The target is a DUF86 domain-containing protein.

Target sequence: MSSEGLQGYLDRMHEAASDVSKFIEGMEKDAFLKDVIMQRAIGMSLLMVGEVATRIIEVYPEFVEEHSELQWRQIRGMRNRIAHGYFDIDLGLVWDTAKKAIPDLLDKLYLIRHWQAEGE

Starting nanobody (VHH), numbered sequentially along the chain: QVQLQESGGGLVQAGGSLRLSCAASGGTDSINIMAWFRQAPGKAREFAAGIRLSDGSTDYEDSVKGRFTISRDNAKNTMYLQMNSLKPEDTAVYYCAAMGLFDLVDSFEEDDMDYWGKGTQVTVSS

Predicted starting complex, target first:
């Protein structure tokens, strides 16, 4: 089990986001829209991203202020929407988030995690 | 963070035209929707025109339909509002707004917008 500190949370967030990219690698949108198992795997992974982001906001608010390049509030809101009504969410938006927003998030997390590791 | 910058506002005679621009920067790959809202003197801010970045589909408030056209230059991350046949009633501060993909909603509701520009004044004189 990874450590409880900020680095541990950042690692868990990165892992959940990376899983999204791994799961949809080589997949087409039309195939995703027909694949209930994949839809649920992506939904759960996005929920996990949002859960960790929510915890970071609660425990490390100064870090969140320092790193406004991440969409903290929106990612927390994503978690809430998935938790309260996933069946009402447009699966096309889930796909677009996985294909477009998640890669951007991973790039930002890489930079943050690399800087954090160097600064100890 | 996403930043939105409006330009193109000004003073114009009734019947004239203006083109507003909204340049987006700072993580624009995660934006799903861009829209124009306007606030006339003494009134609430209200939706004017919007565009979905996923498929380019557009929507307009009834009073501007047929006169205003929203479009986007994907290469420049810039949204435009072409305003023709302007009326004094179009006098307002026009705000660029955007909503991200993480919101997982596809709406032009003011309360759903994540990012706002500072606004640009449009004044239509008779």
């Amino acid at each position: 089990m990874s450590s409880e500190g900020l680095q541990g949370y950042l690692d868990r967030m990165h892992e959940a986001a990376s899983d999204v990219s791994k799961f949809i690698e080589g997949m087409e949108k039309d195939a995703f829209l027909k694949d209930v198992i994949m839809q649920r795997a992506i939904g759960m992974s996005l929920l996990m991203v949002g859960e960790v982001a929510t915890r970071i906001i609660e425990v490390y608010p100064e870090f969140v202020e320092e790193h406004s390049e991440l969409q903290w509030r929106q990612i927390r809101g994503m978690r809430n929407r998935i938790a309260h009504g996933y069946f009402d969410i447009d699966l096309g938006l889930v796909w677009d988030t996985a294909k477009k927003a998640i890669p951007d998030l991973l790039d930002k997390l890489y930079l943050i995690r690399h800087w954090q590791a160097e600064g100890e | 963070q996403v930043q939105l910058q409006e330009s193109g506002g000004g003073l114009v005679q009734a019947g004239g035209s203006l083109r507003l621009s909204c340049a987006a920067s700072g993580g624009t790959d995660s934006i799903n929707i861009m829209a124009w809202f306007r606030q006339a003197p003494g009134k609430a801010r209200e939706f004017a025109a919007g565009i979905r970045l996923s498929d380019g589909s557009t929507d307009y408030e009834d009073s501007v339909k047929g006169r205003f056209t929203i479009s986007r230059d994907n290469a420049k991350n810039t949204m435009y509002l072409q305003m023709n046949s302007l009326k004094p009633e179009d006098t307002a501060v026009y705000y660029c707004a955007a909503m991200g993909l993480f919101d997982l909603v596809d709406s032009f509701e003011e309360d759903d917008m994540d990012y706002w520009g500072k606004g640009t004044q449009v004044t239509v004189s008779s």

Every structure and binding effect described here is a computational prediction, not a measurement.

## Candidate 1: Asp106Leu/Tyr115Ser

With Asp106Leu/Tyr115Ser in CDR3, predicted affinity falls. In the parent sequence, binder Asp106 rests against target Leu93 near the like-charged Asp90, and binder Tyr115 hydrogen-bonds to target Gln74. Leucine would remove the charge conflict, while serine is probably too short to keep the bond. The candidate has no reliably modelled position on the target, so neither idea can be checked.

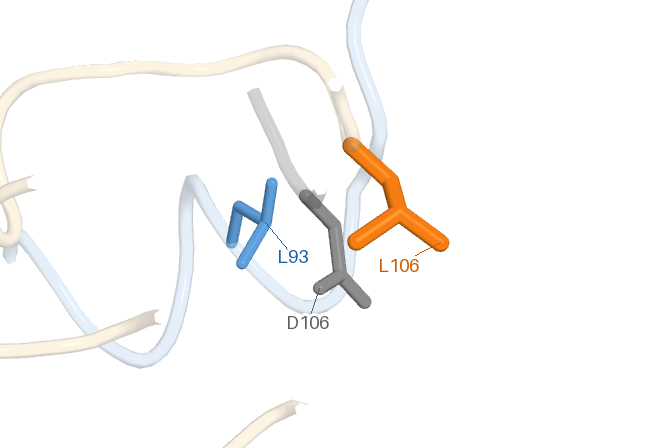
Asp106Leu near target Leu93, with the old side chain gray, the new one orange and the target blue. Only one of the repeated predictions is pictured each time, with dashes for its possible hydrogen bonds; only those that persist from model to model count as bonds in the text.

## Candidate 2: Leu53Ile

Leu53Ile leaves predicted affinity essentially unchanged. Neither side chain at this CDR2 position makes lasting contact with the target, and the parent sequence stays.

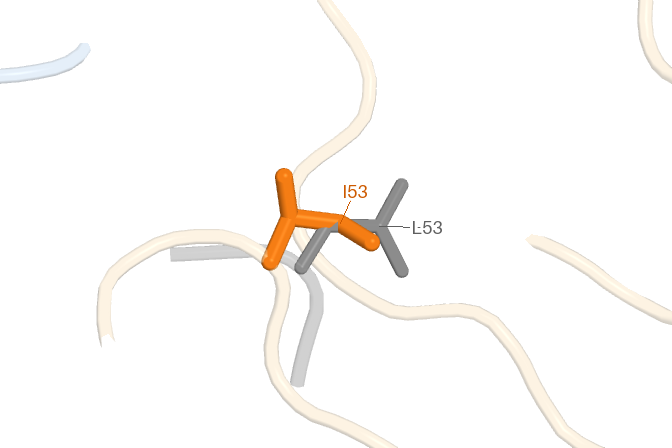
Leu53Ile, with no target residue near enough to draw.

## Candidate 3: Leu104Tyr

The predicted effect of Leu104Tyr is strongly negative. Binder Leu104, in CDR3, nestles among target Met78, Ile82, Ile89, Leu93 and Val94. With tyrosine, no dependable binding arrangement emerges. A rigid ring with a polar tip is probably a poor fit for this aliphatic pocket.

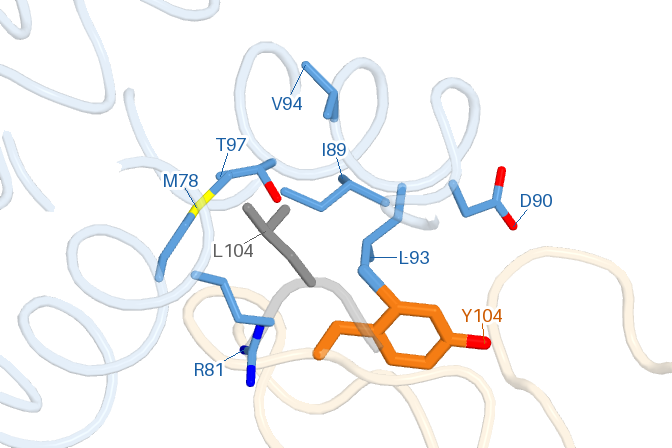
Leu104Tyr among target Met78, Ile89, Leu93 and Val94.

## Candidate 4: Leu101Val/Asp103Glu/Leu104Ile

The modelled interface deteriorates with Leu101Val/Asp103Glu/Leu104Ile, all in CDR3. Binder Val101 retains leucine's backbone hydrogen bond to target Thr97 and its contacts with Lys100 and Ala101, but misses Asp96. Binder Glu103 keeps the salt bridge to target Arg81 but loses the backbone hydrogen bond. Binder Ile104 trades target Leu93 for Arg81 and a backbone bond with Asp90. Together, these conservative swaps seem to disturb the loop's fit.

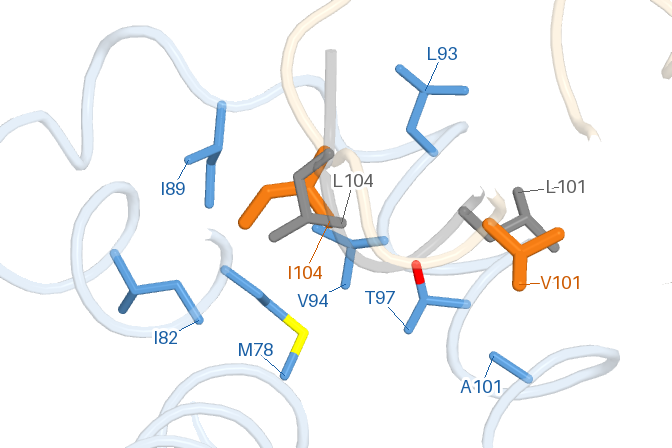
Leu104Ile and Leu101Val beside target Met78, Ile82, Leu93, Thr97 and Ala101.

## Candidate 5: Ser30Gly/Phe102Leu/Asp103Thr

Ser30Gly/Phe102Leu/Asp103Thr has a negative predicted effect. In CDR1, glycine forfeits serine's hydrogen bond to target Gln71 and its contact with Ala101. Binder Phe102 lies among target Gln71, Gln74, Ile75, Met78, Thr97, Ala101 and Leu105, of which leucine reaches only Gln71 and Ala101. Binder Thr103 touches target Gln74 but abandons Arg81. Lost hydrophobic burial is a plausible cause, although no swap is isolated.

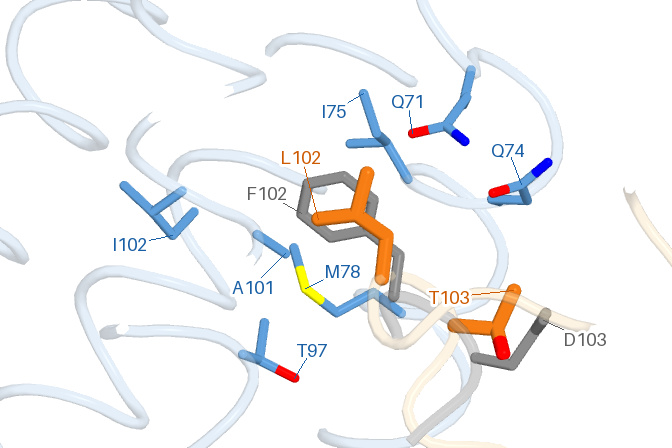
Phe102Leu and Asp103Thr near target Gln71, Gln74, Ile75 and Met78.

## Candidate 6: Leu101Ile/Phe102Pro/Leu104Met

With Leu101Ile/Phe102Pro/Leu104Met, predicted affinity falls sharply, and the binder's placement becomes uncertain. The swaps alter CDR3's main hydrophobic contacts all at once. Proline removes the aromatic ring and constrains the backbone, while isoleucine and methionine reshape the leucines. Any of them could contribute.

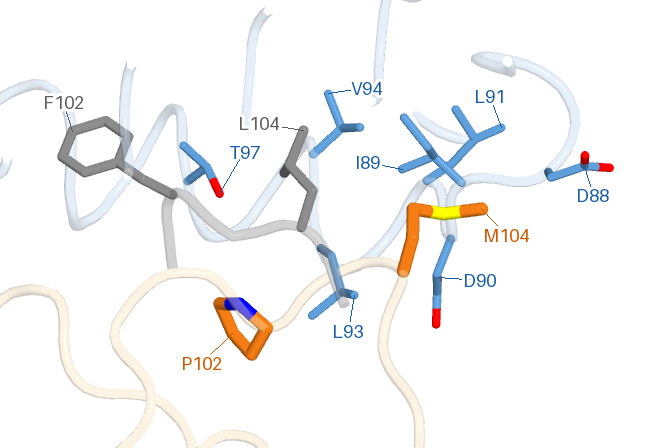
Phe102Pro and Leu104Met laid onto the parent's pose, near target Ile89, Leu93, Val94 and Thr97.

## Candidate 7: Leu101Tyr/Leu104Arg

Leu101Tyr/Leu104Arg makes the modelled interface deteriorate severely, leaving no trustworthy contacts to inspect. Arginine would bring a charge to the hydrophobic pocket, a likely penalty, and tyrosine adds bulk where leucine meets target Asp96, Lys100 and Ala101.

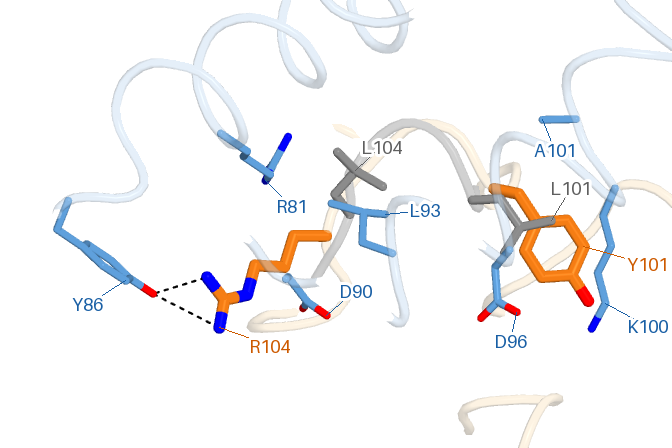
Leu104Arg and Leu101Tyr near target Arg81, Asp90, Leu93, Asp96 and Lys100.

## Candidate 8: Asp29Trp/Phe102Ile

For Asp29Trp/Phe102Ile, the predicted effect is strongly negative, and the model finds no convincing complex. Tryptophan removes a like-charge pairing between CDR1 and target Asp104 but is very bulky. Isoleucine probably cannot fill the space that binder Phe102 occupies. Their effects cannot be separated.

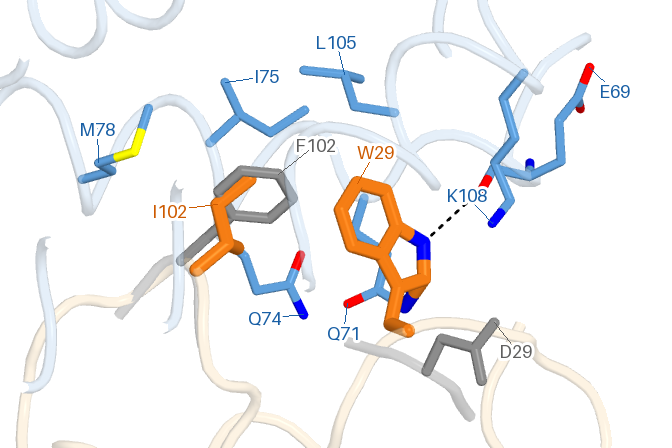
Phe102Ile and Asp29Trp near target Gln71, Ile75, Met78 and Leu105.

## Candidate 9: Asp103Gly

Asp103Gly is about neutral for predicted affinity. The salt bridge to target Arg81 disappears, but the backbone hydrogen bond survives, and binder Leu104 gains a backbone bond with target Asp90. The salt bridge therefore looks dispensable. The parent sequence is still the starting design.

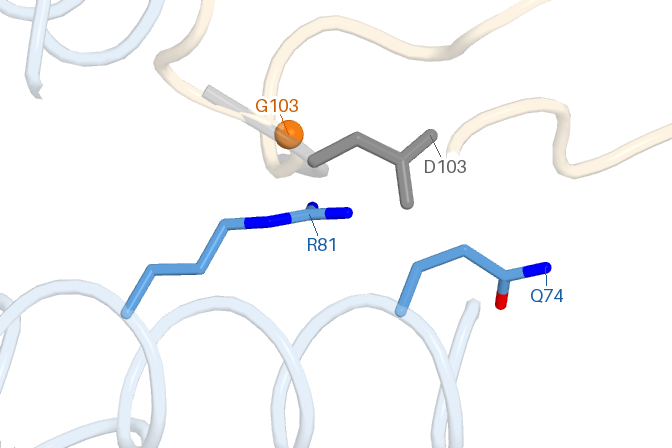
Asp103Gly beside target Gln74 and Arg81.

## Candidate 10: Val105Tyr

Predicted affinity holds steady with Val105Tyr. Both CDR3 side chains lean against target Arg81, and the larger ring finds no further partner. The swap is set aside.

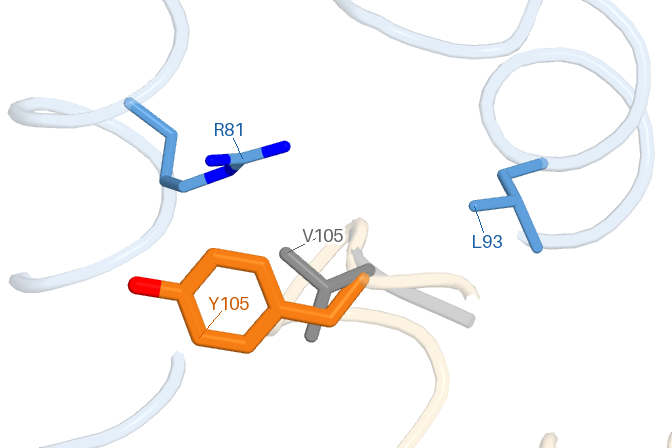
Val105Tyr beside target Arg81 and Leu93.

## Candidate 11: Ser54Thr

Ser54Thr makes little difference to the modelled interface. In CDR2, serine only grazes target Asp96 and Lys100, whereas threonine sits more firmly against Asp96. Binder Asp114 also gains a salt bridge to target Arg73, but the added contacts bring no clear benefit, and Ser54 stays.

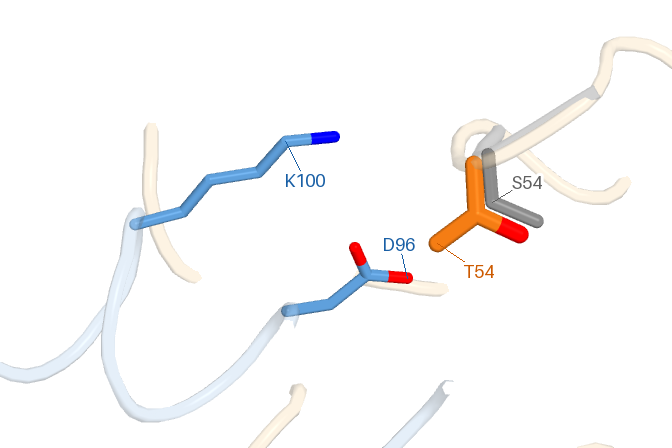
Ser54Thr near target Asp96 and Lys100.

## Candidate 12: Gly100Met

With Gly100Met, predicted affinity rises. Glycine at this CDR3 position has no stable contact, while methionine reaches target Gln71 and Gln74. Its flexible, nonpolar chain probably covers unused surface without displacing neighboring residues. This candidate becomes the parent sequence.

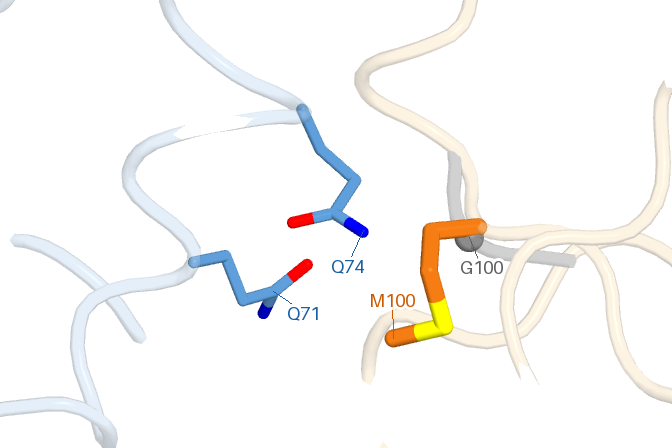
Gly100Met against target Gln71 and Gln74.

## Candidate 13: Ser30Thr/Asn32Ala/Asp114Gly

The modelled interface improves with Ser30Thr/Asn32Ala/Asp114Gly. Binder Thr30 preserves the hydrogen bond to target Gln71 and the contact with Ala101, and also reaches Asp104. Binder Ala32 gives up a marginal contact with target Leu93, and Gly114 largely withdraws from target Gln74. Threonine's extra methyl group may help, but the gain belongs to the whole set, which is carried forward.

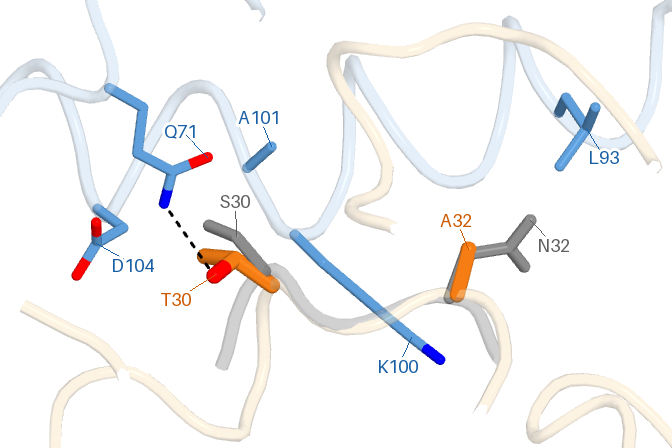
Ser30Thr and Asn32Ala near target Gln71, Leu93, Ala101 and Asp104.

## Candidate 14: Ser54Leu/Gly114Ala

Ser54Leu/Gly114Ala lowers predicted affinity. Faint contacts become firmer, with binder Leu54 against target Asp96 and binder Ala114 against target Gln74. Leucine may suit an acidic neighbor poorly, or alanine may restrict the loop, but the contacts alone do not explain the loss.

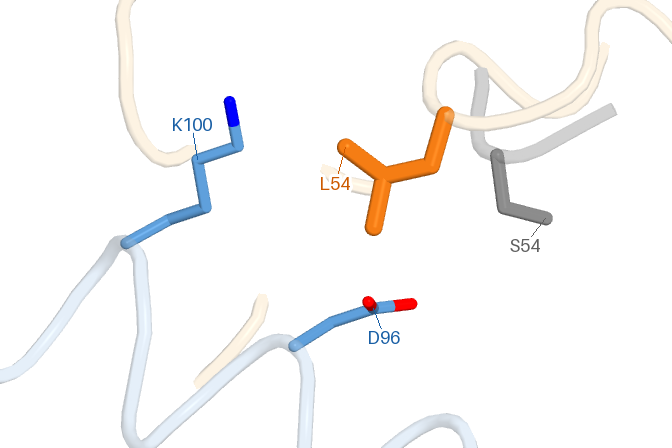
Ser54Leu near target Asp96 and Lys100.

## Candidate 15: Met113Leu

The predicted effect of Met113Leu is negative. Neither CDR3 side chain steadily touches the target. Elsewhere, binder Gln1 loses a hydrogen bond to target Ser68 and binder Leu101 loses packing with target Thr97, although binder Tyr115 engages target Gln74. The swap may act indirectly, through loop shape.

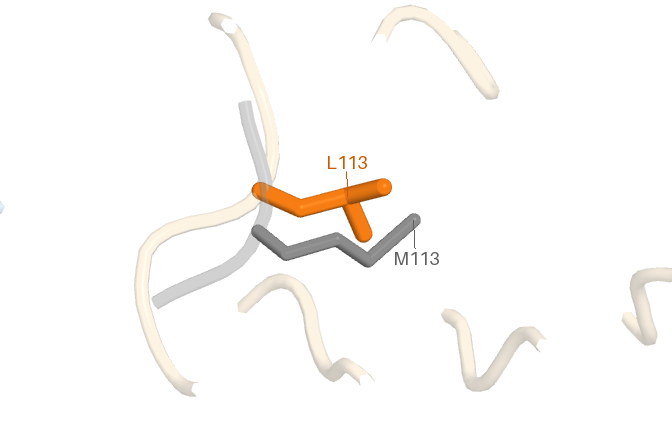
Met113Leu, with no target residue near enough to draw.

## Candidate 16: Met99Glu

Met99Glu leaves predicted affinity about where it was. In CDR3, methionine has no steady partner, whereas glutamate forms a salt bridge with target Arg73 and a hydrogen bond with Gln74. Binder Leu104 meanwhile loses target Val94. That loss, or the cost of stripping water from charged groups, may offset the new bonds. The parent sequence is retained.

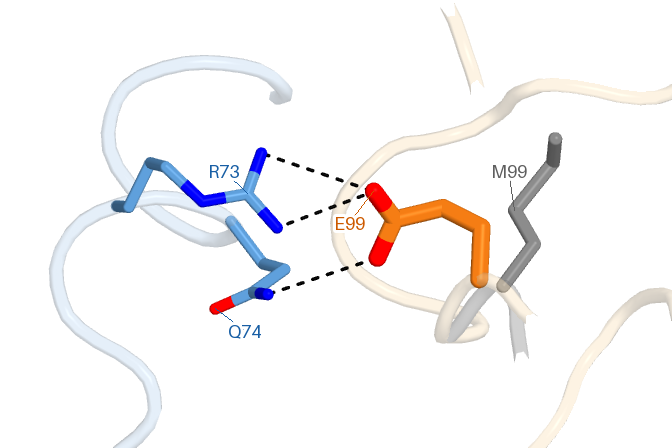
Met99Glu beside target Arg73 and Gln74.

## Candidate 17: Glu109Asp

Glu109Asp has no appreciable predicted effect. The charge is conserved, neither CDR3 side chain engages the target, and the swap is not kept.

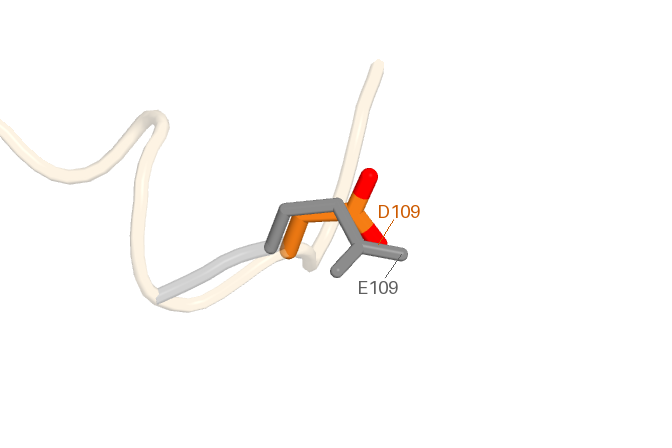
Glu109Asp, with no target residue near enough to draw.

## Candidate 18: Met99Glu/Asp103Tyr

With Met99Glu/Asp103Tyr, predicted affinity rises. Binder Glu99 again bonds to target Arg73 and Gln74. Binder Tyr103 retains aspartate's contact with target Gln74 and its backbone hydrogen bond to Arg81, and extends across Arg73 and Gly77. Glycine's lack of a side chain plausibly lets the ring lie against the target helix. Since Met99Glu alone is neutral, tyrosine appears to supply the gain, perhaps in cooperation with glutamate. Both swaps are kept.

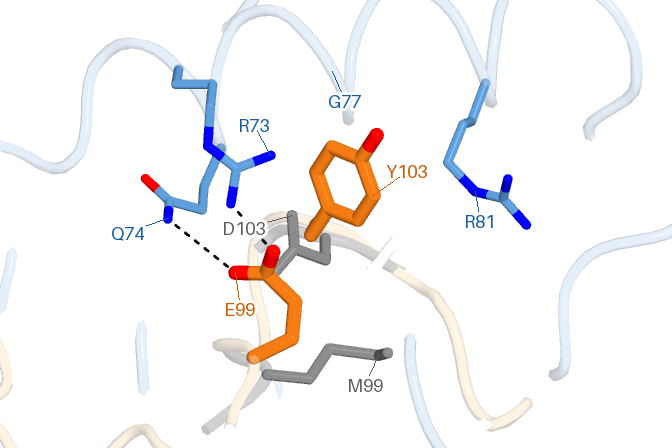
Asp103Tyr and Met99Glu beside target Arg73, Gln74, Gly77 and Arg81.

## The resulting design

Candidate 18 is the best overall, with a confidently modelled interface and predicted affinity far above that of the start. It carries Ser30Thr/Asn32Ala/Met99Glu/Gly100Met/Asp103Tyr/Asp114Gly.

Final sequence: QVQLQESGGGLVQAGGSLRLSCAASGGTDTIAIMAWFRQAPGKAREFAAGIRLSDGSTDYEDSVKGRFTISRDNAKNTMYLQMNSLKPEDTAVYYCAAEMLFYLVDSFEEDDMGYWGKGTQVTVSS

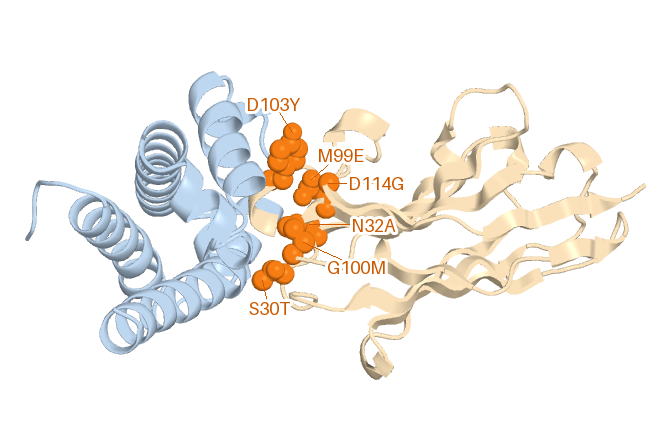
The whole final complex, with the target pale blue, the binder pale orange and side chains that differ from the start as orange spheres.

## What the target wants

The predictions favor a hydrophobic CDR3 core. Binder Leu101 lies by target Lys100 and Ala101, Phe102 fills the space around target Ile75, Met78 and Leu105, and Leu104 occupies the pocket of target Met78, Ile82, Ile89 and Leu93. Every candidate altering these positions fares worse, although only Leu104Tyr is tested alone.

Around this core, the predictions favor a long nonpolar side chain at binder position 100, against target Gln71 and Gln74, and an aromatic ring at binder position 103, over target Gly77, with its backbone still bonded to target Arg81. The best design also offers a small hydroxyl side chain at position 30 for target Gln71, an acid at 99 for target Arg73, and Tyr115 for target Gln74, though none is shown to help alone.

The models argue against a bulky ring or, probably, a charge at binder position 104, against shrinking Phe102, and against replacing Met113 with leucine. They also caution against treating every new contact as progress, since added salt bridges and extra packing at the rim can leave predicted affinity unchanged.